The binder covers a surface of loops and neighboring helices on GlcNAc-PI de-N-acetylase from the Patescibacteria group, where exposed hydrophobic side chains lie among charged ones.

Target sequence: MMIELKLDKNKSAAVIVAHPDDETIWMGGTIARNKDISWMVFVLCRESDPNRMPKFRKIMSDYYNVEGVICDLEDEGIMTVAESVPEIKSIIKKRLPNKKFDYIFTHGPKGDYGHPRHIGVHNAVRDMFSQEKANLKSIFYFAYQRELNIRKAIPDKTADFYVELSKDEWKAKRDVIKNLYGFSKMSFENISCSAIETFNN

The starting design is a 73-residue, three-helix minibinder: QPYYDPDRPWYDPNNPAYDEYAPFERFMRGDDNPDYELLQAFIDLLIDADLIDDDDDEEIDAVIDAYAERLRQ

All structures and binding effects here are computed, not measured. Each variant is built on the current lead, initially the starting design, and compared with it. Residues belong to the binder unless marked as the target's.

## Variant 1

What do Y4F, D32A and Q40E do together?

Prediction: The modelled interaction hardly changes. In helix 2, glutamate rests against target M186 as the similarly shaped glutamine did. Loop position 4 has no lasting contact, and A32 only grazes the target.

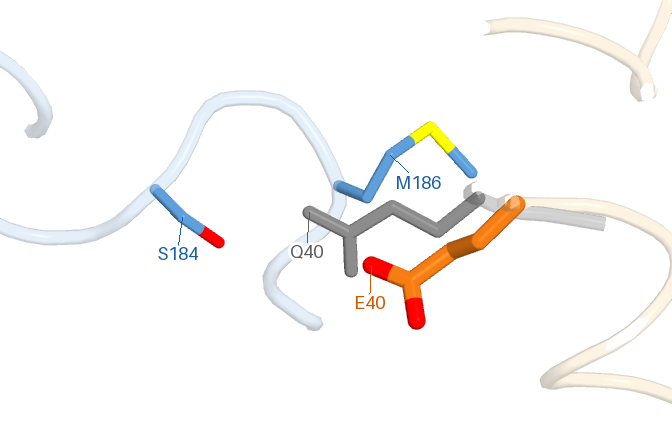
Q40E, old side chain gray and new orange, beside target S184 and M186 in blue. Throughout, dashed lines are the polar contacts of just the one model drawn; some don't hold up in repeat predictions, and the text doesn't count them.

## Variant 2

Does Y4F matter alone?

Prediction: Its computed effect is neutral. Neither ring settles against the target, which probably makes the hydroxyl dispensable.

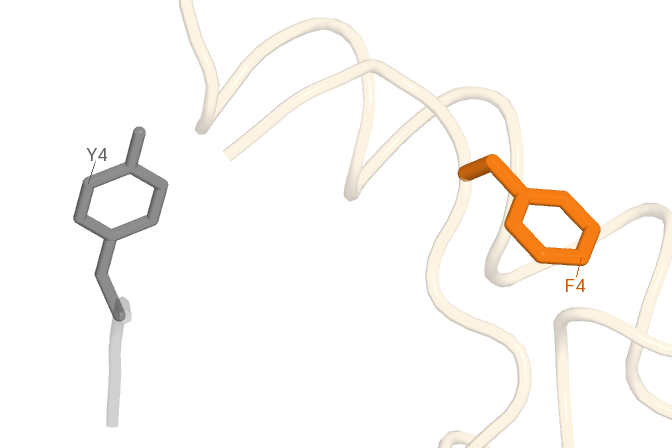
Y4F, overlaid in the new pose, with no target residue nearby.

## Variant 3

How do F27Q, Q40I and E58Y fare?

Prediction: They are far inferior by the score, and the binder cannot be placed reliably. Previously, F27 in helix 1 met target Y113, R146, R151 and F188, Q40 touched target M186, and E58 paired with target K167. Losing the ring is a plausible cause, though not an isolated one.

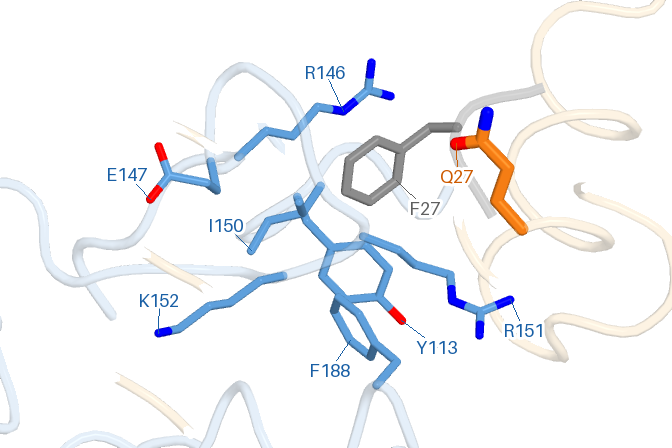
F27Q laid onto the earlier pose, near target Y113, R146, R151 and F188.

## Variant 4

What about Y36F, A68W and R72K?

Prediction: The modelled interaction gets weaker. The positions keep their respective target partners R151, I150 and E147, but packing on target L148, N149 and I191 is lost. The bulky tryptophan may disturb how helix 3 sits.

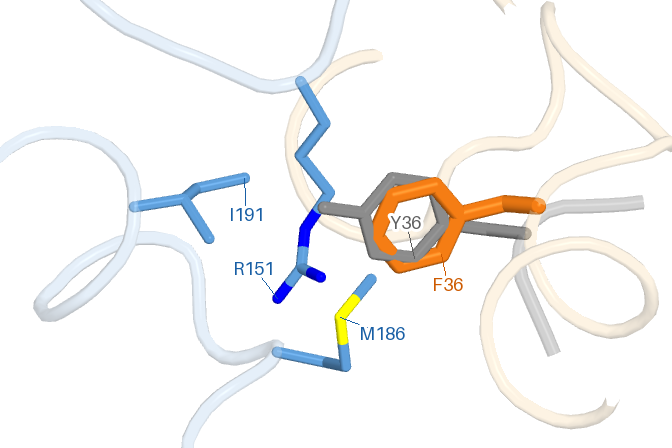
Y36F beside target R151, M186 and I191.

## Variant 5

What follows from Q1Y, Y11Q and E20N?

Prediction: The computed effect is negative. E20 in helix 1 lay against target T80 and V81 and hydrogen-bonded to the latter's backbone. Asparagine keeps none of this, perhaps because it is shorter. Positions 1 and 11 had little contact to lose.

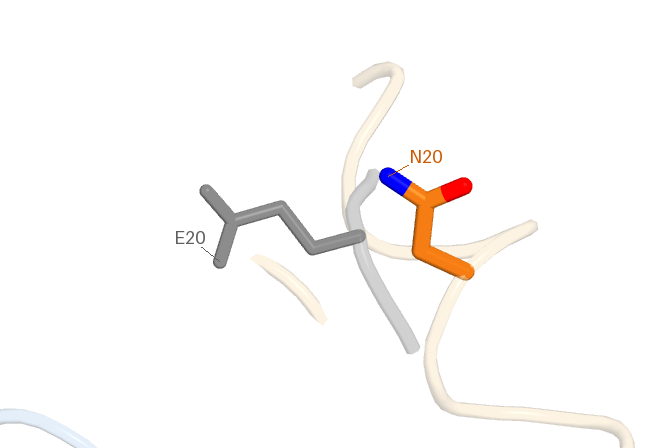
E20N, overlaid in the new pose, with no target residue nearby.

## Variant 6

How does the design take F27L, Y36F and I64V?

Prediction: It is expected to bind worse. L27 only skims the site that phenylalanine filled, and the smaller V64 loses target I191. F36 picks up target I150 and I191, apparently without making up the difference.

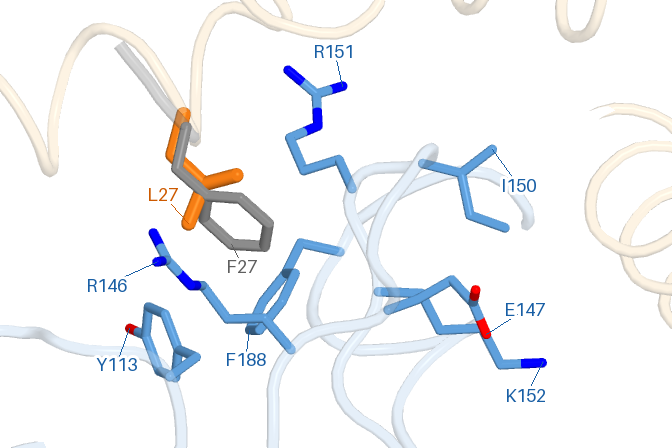
F27L among target Y113, R146, R151 and F188.

## Variant 7

Do P6E, Q40E and D65A make a difference?

Prediction: The variant is about level by the score. Position 6 stays off the interface, and E40 keeps target M186. A65 sheds both a salt bridge to target K152 and a likely repulsion from target E147, changes that may cancel.

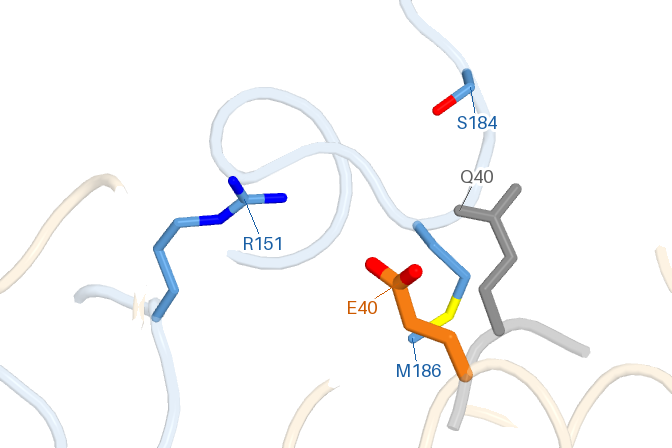
Q40E near target R151, S184 and M186.

## Variant 8

What happens with Q1M, D35N and A68V?

Prediction: The modelled interaction gets stronger, and this becomes the current lead. In helix 2, N35 hydrogen-bonds to the backbone of target N149, where aspartate had no stable partner. In helix 3, the larger V68 keeps target I150 and also reaches target E147. M1 makes no lasting contact, so the other two swaps are likelier contributors, even as F27 loses target F188.

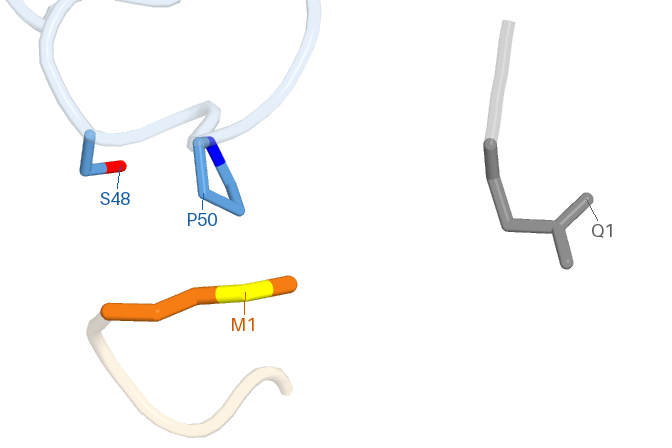
Q1M, overlaid in the new pose, near target S48 and P50.

## Variant 9

What does Y36S do alone?

Prediction: It is computed to be favorable and joins the current lead. Tyrosine touched target R151 and M186, bonding to the latter's backbone. Serine bonds to the backbone of target R151 instead, while E37 gains a salt bridge to that arginine. A small polar side chain may let helix 2 fit this loop more closely.

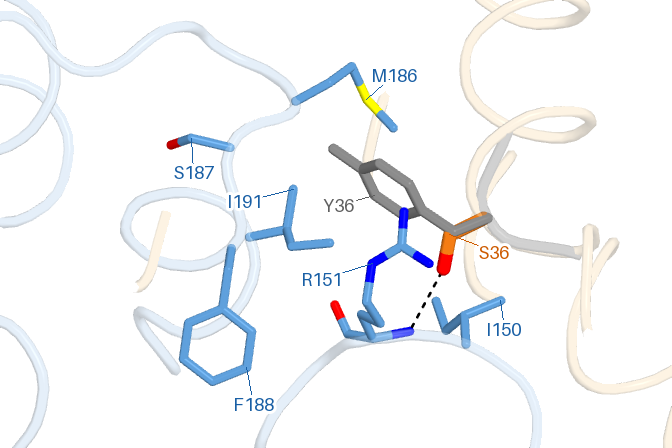
Y36S near target I150, R151 and M186.

## Variant 10

How does Y4F behave in this background?

Prediction: Modelled binding is essentially unchanged. Again, neither residue holds a target contact.

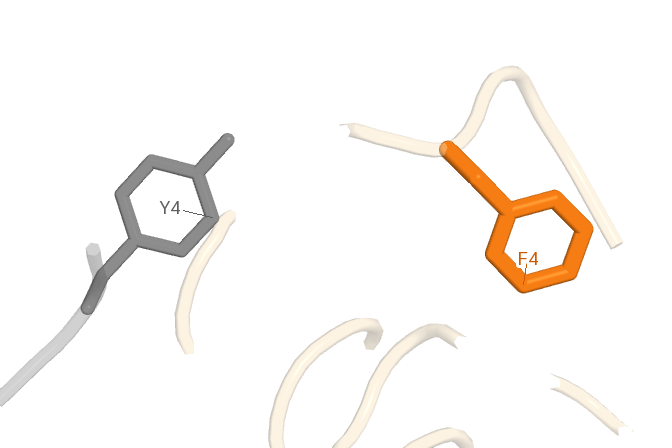
Y4F, overlaid in the new pose, with no target residue in range.

## Variant 11

What comes of E20S, L39D and D57W?

Prediction: The computed effect is strongly negative, with no dependable placement of the binder. The swaps remove E20's bonding carboxylate, put charge where L39 met hydrophobic target I150 and M186, and eliminate the acid that paired with target R174 and K178. Any of these could contribute.

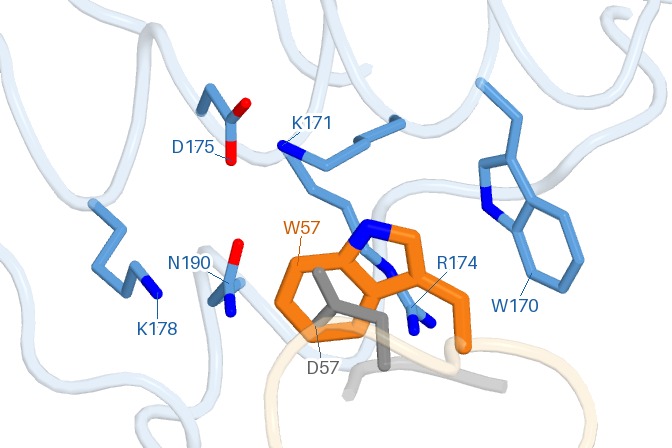
D57W near target W170, R174 and K178.

## Variant 12

And E20P by itself?

Prediction: It is inferior by the score. Proline cannot reproduce glutamate's hydrogen bond to target V81. The binder shifts and loses packing on target G77, I78 and T80, suggesting that E20 anchors this edge.

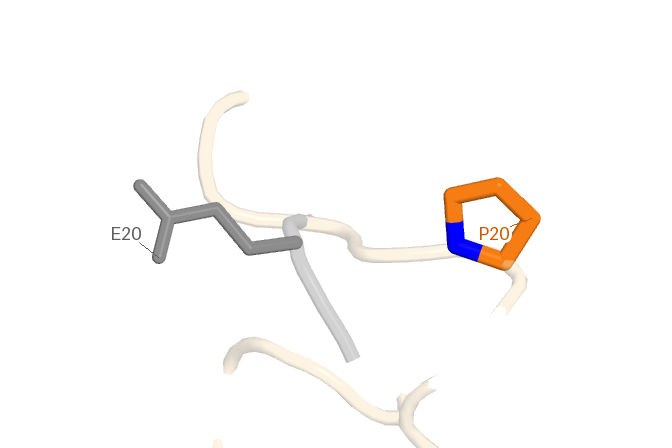
E20P, overlaid in the new pose, with no target residue nearby.

## Variant 13

How do R8Y, F24N and F27W combine?

Prediction: The modelled interaction gets much weaker, and the binder moves. Y8 drops arginine's bonds to target D75 and E76. N24 forms hydrogen bonds but gives up phenylalanine's packing on target Y113 and H115. W27 adds target Y113 and F188, so the losses seem to arise elsewhere.

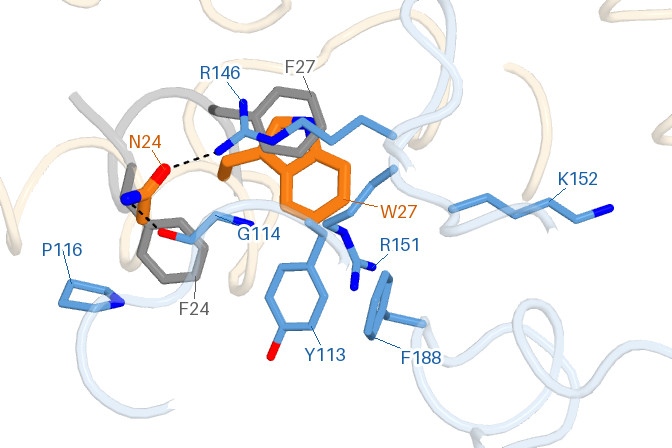
F24N and F27W near target Y113, G114, P116, R146 and F188.

## Variant 14

What if F27W comes with P2S and Y4F?

Prediction: This variant is superior by the score, and all three swaps enter the current lead. Where phenylalanine met target R146 and R151, the broader tryptophan also reaches target Y113 and F188. Positions 2 and 4 remain off the interface, making W27 the likely, though unproven, source.

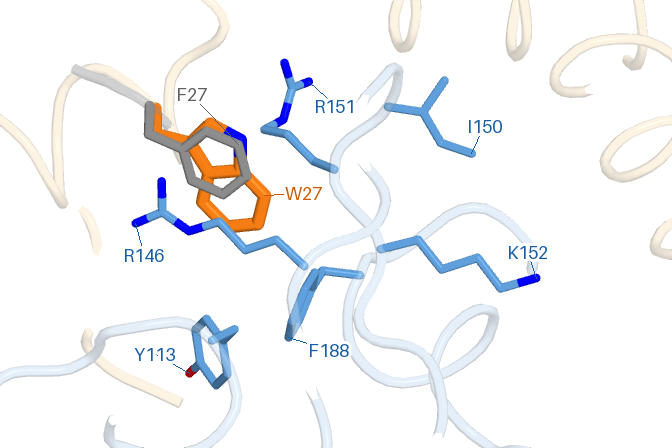
F27W among target Y113, R146, R151 and F188.

## Variant 15

Where do W10Q, F24L and Q40E leave the design?

Prediction: It is expected to bind worse. In helix 1, L24 keeps target Y113 and H115 but loses target G114 and P116. Loop position 10 trades target G77 for E76, while E40 stays on target M186.

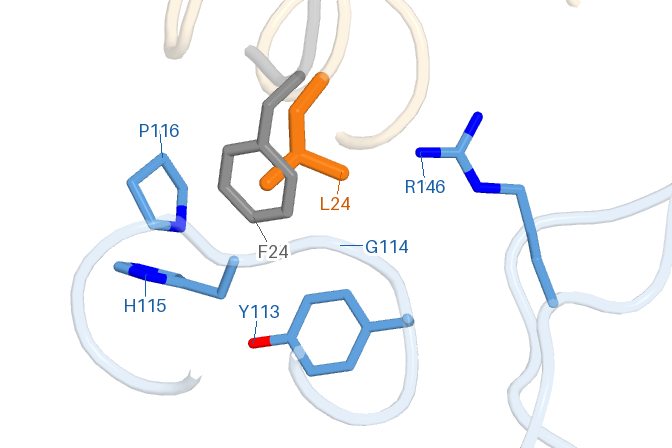
F24L beside target Y113, G114, H115 and P116.

## Variant 16

What does F24L do alone?

Prediction: It is computed to be unfavorable. The same packing disappears, as does N35's hydrogen bond to target N149. A flat ring probably covers this stretch better than branched leucine.

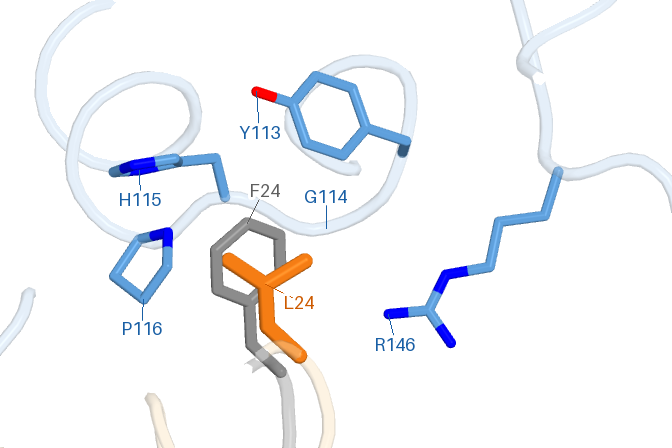
F24L with target Y113 through P116 and R146.

## Variant 17

And F24L alongside D32A and N33G?

Prediction: The computed effect is roughly neutral, so the current lead stays. L24 still covers less than phenylalanine, but A32 now lies against target I150 and R151, and W27 bonds to the backbone of target E147. These gains may offset the loss. G33 only brushes the target.

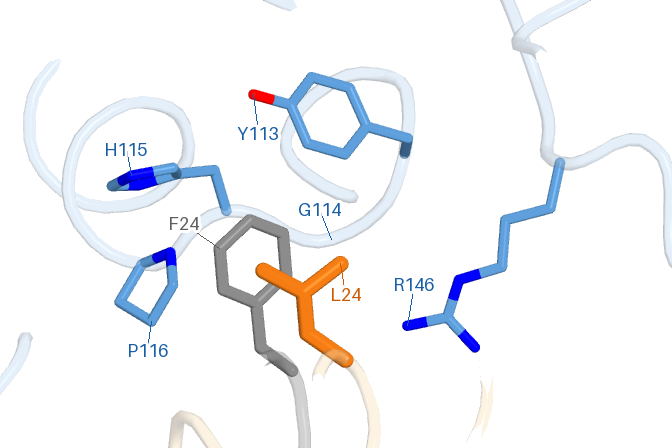
F24L near target Y113, H115, P116 and R146.

## Variant 18

What results from A17H, G30E and L71T?

Prediction: The variant is far inferior by the score. H17 adds a hydrogen bond to target I78, E30 pairs with target R151, and position 71 trades packing on target N149 for a backbone hydrogen bond. M28 loses target F188 and E37 its salt bridge, but the contacts do not explain so large a drop.

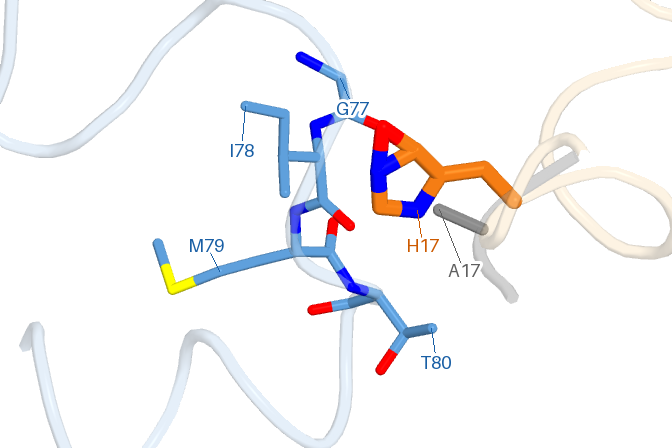
A17H beside target G77, I78, M79 and T80.

## The resulting design

The overall best is variant 14, carrying Q1M, P2S, Y4F, F27W, D35N, Y36S and A68V. It is predicted to bind far better than the start, with a confidently modelled interface.

Final sequence: MSYFDPDRPWYDPNNPAYDEYAPFERWMRGDDNPNSELLQAFIDLLIDADLIDDDDDEEIDAVIDAYVERLRQ

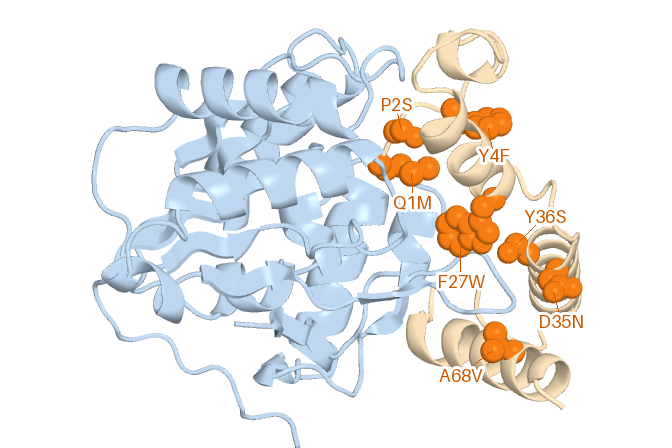
The final complex, with the target pale blue, the binder pale orange and changed side chains as orange spheres.

## What this target wants

The predictions favor aromatic rings in helix 1: phenylalanine at 24 against target Y113 through P116, and tryptophan at 27 among target Y113, R146, R151 and F188. They also favor glutamate at 20 and serine at 36, both bonding to target backbone. N35 and V68 appear useful, though they were tested only together.

The modelled interface also retains hydrophobic L39, I43 and I64 around target M186, and acidic D57 and D61 beside target R174. Designs are predicted to fare worse when they replace E20, shrink residue 27, or remove the ring at 24 without compensating contacts. Extra hydrogen bonds alone do not guarantee stronger predicted binding.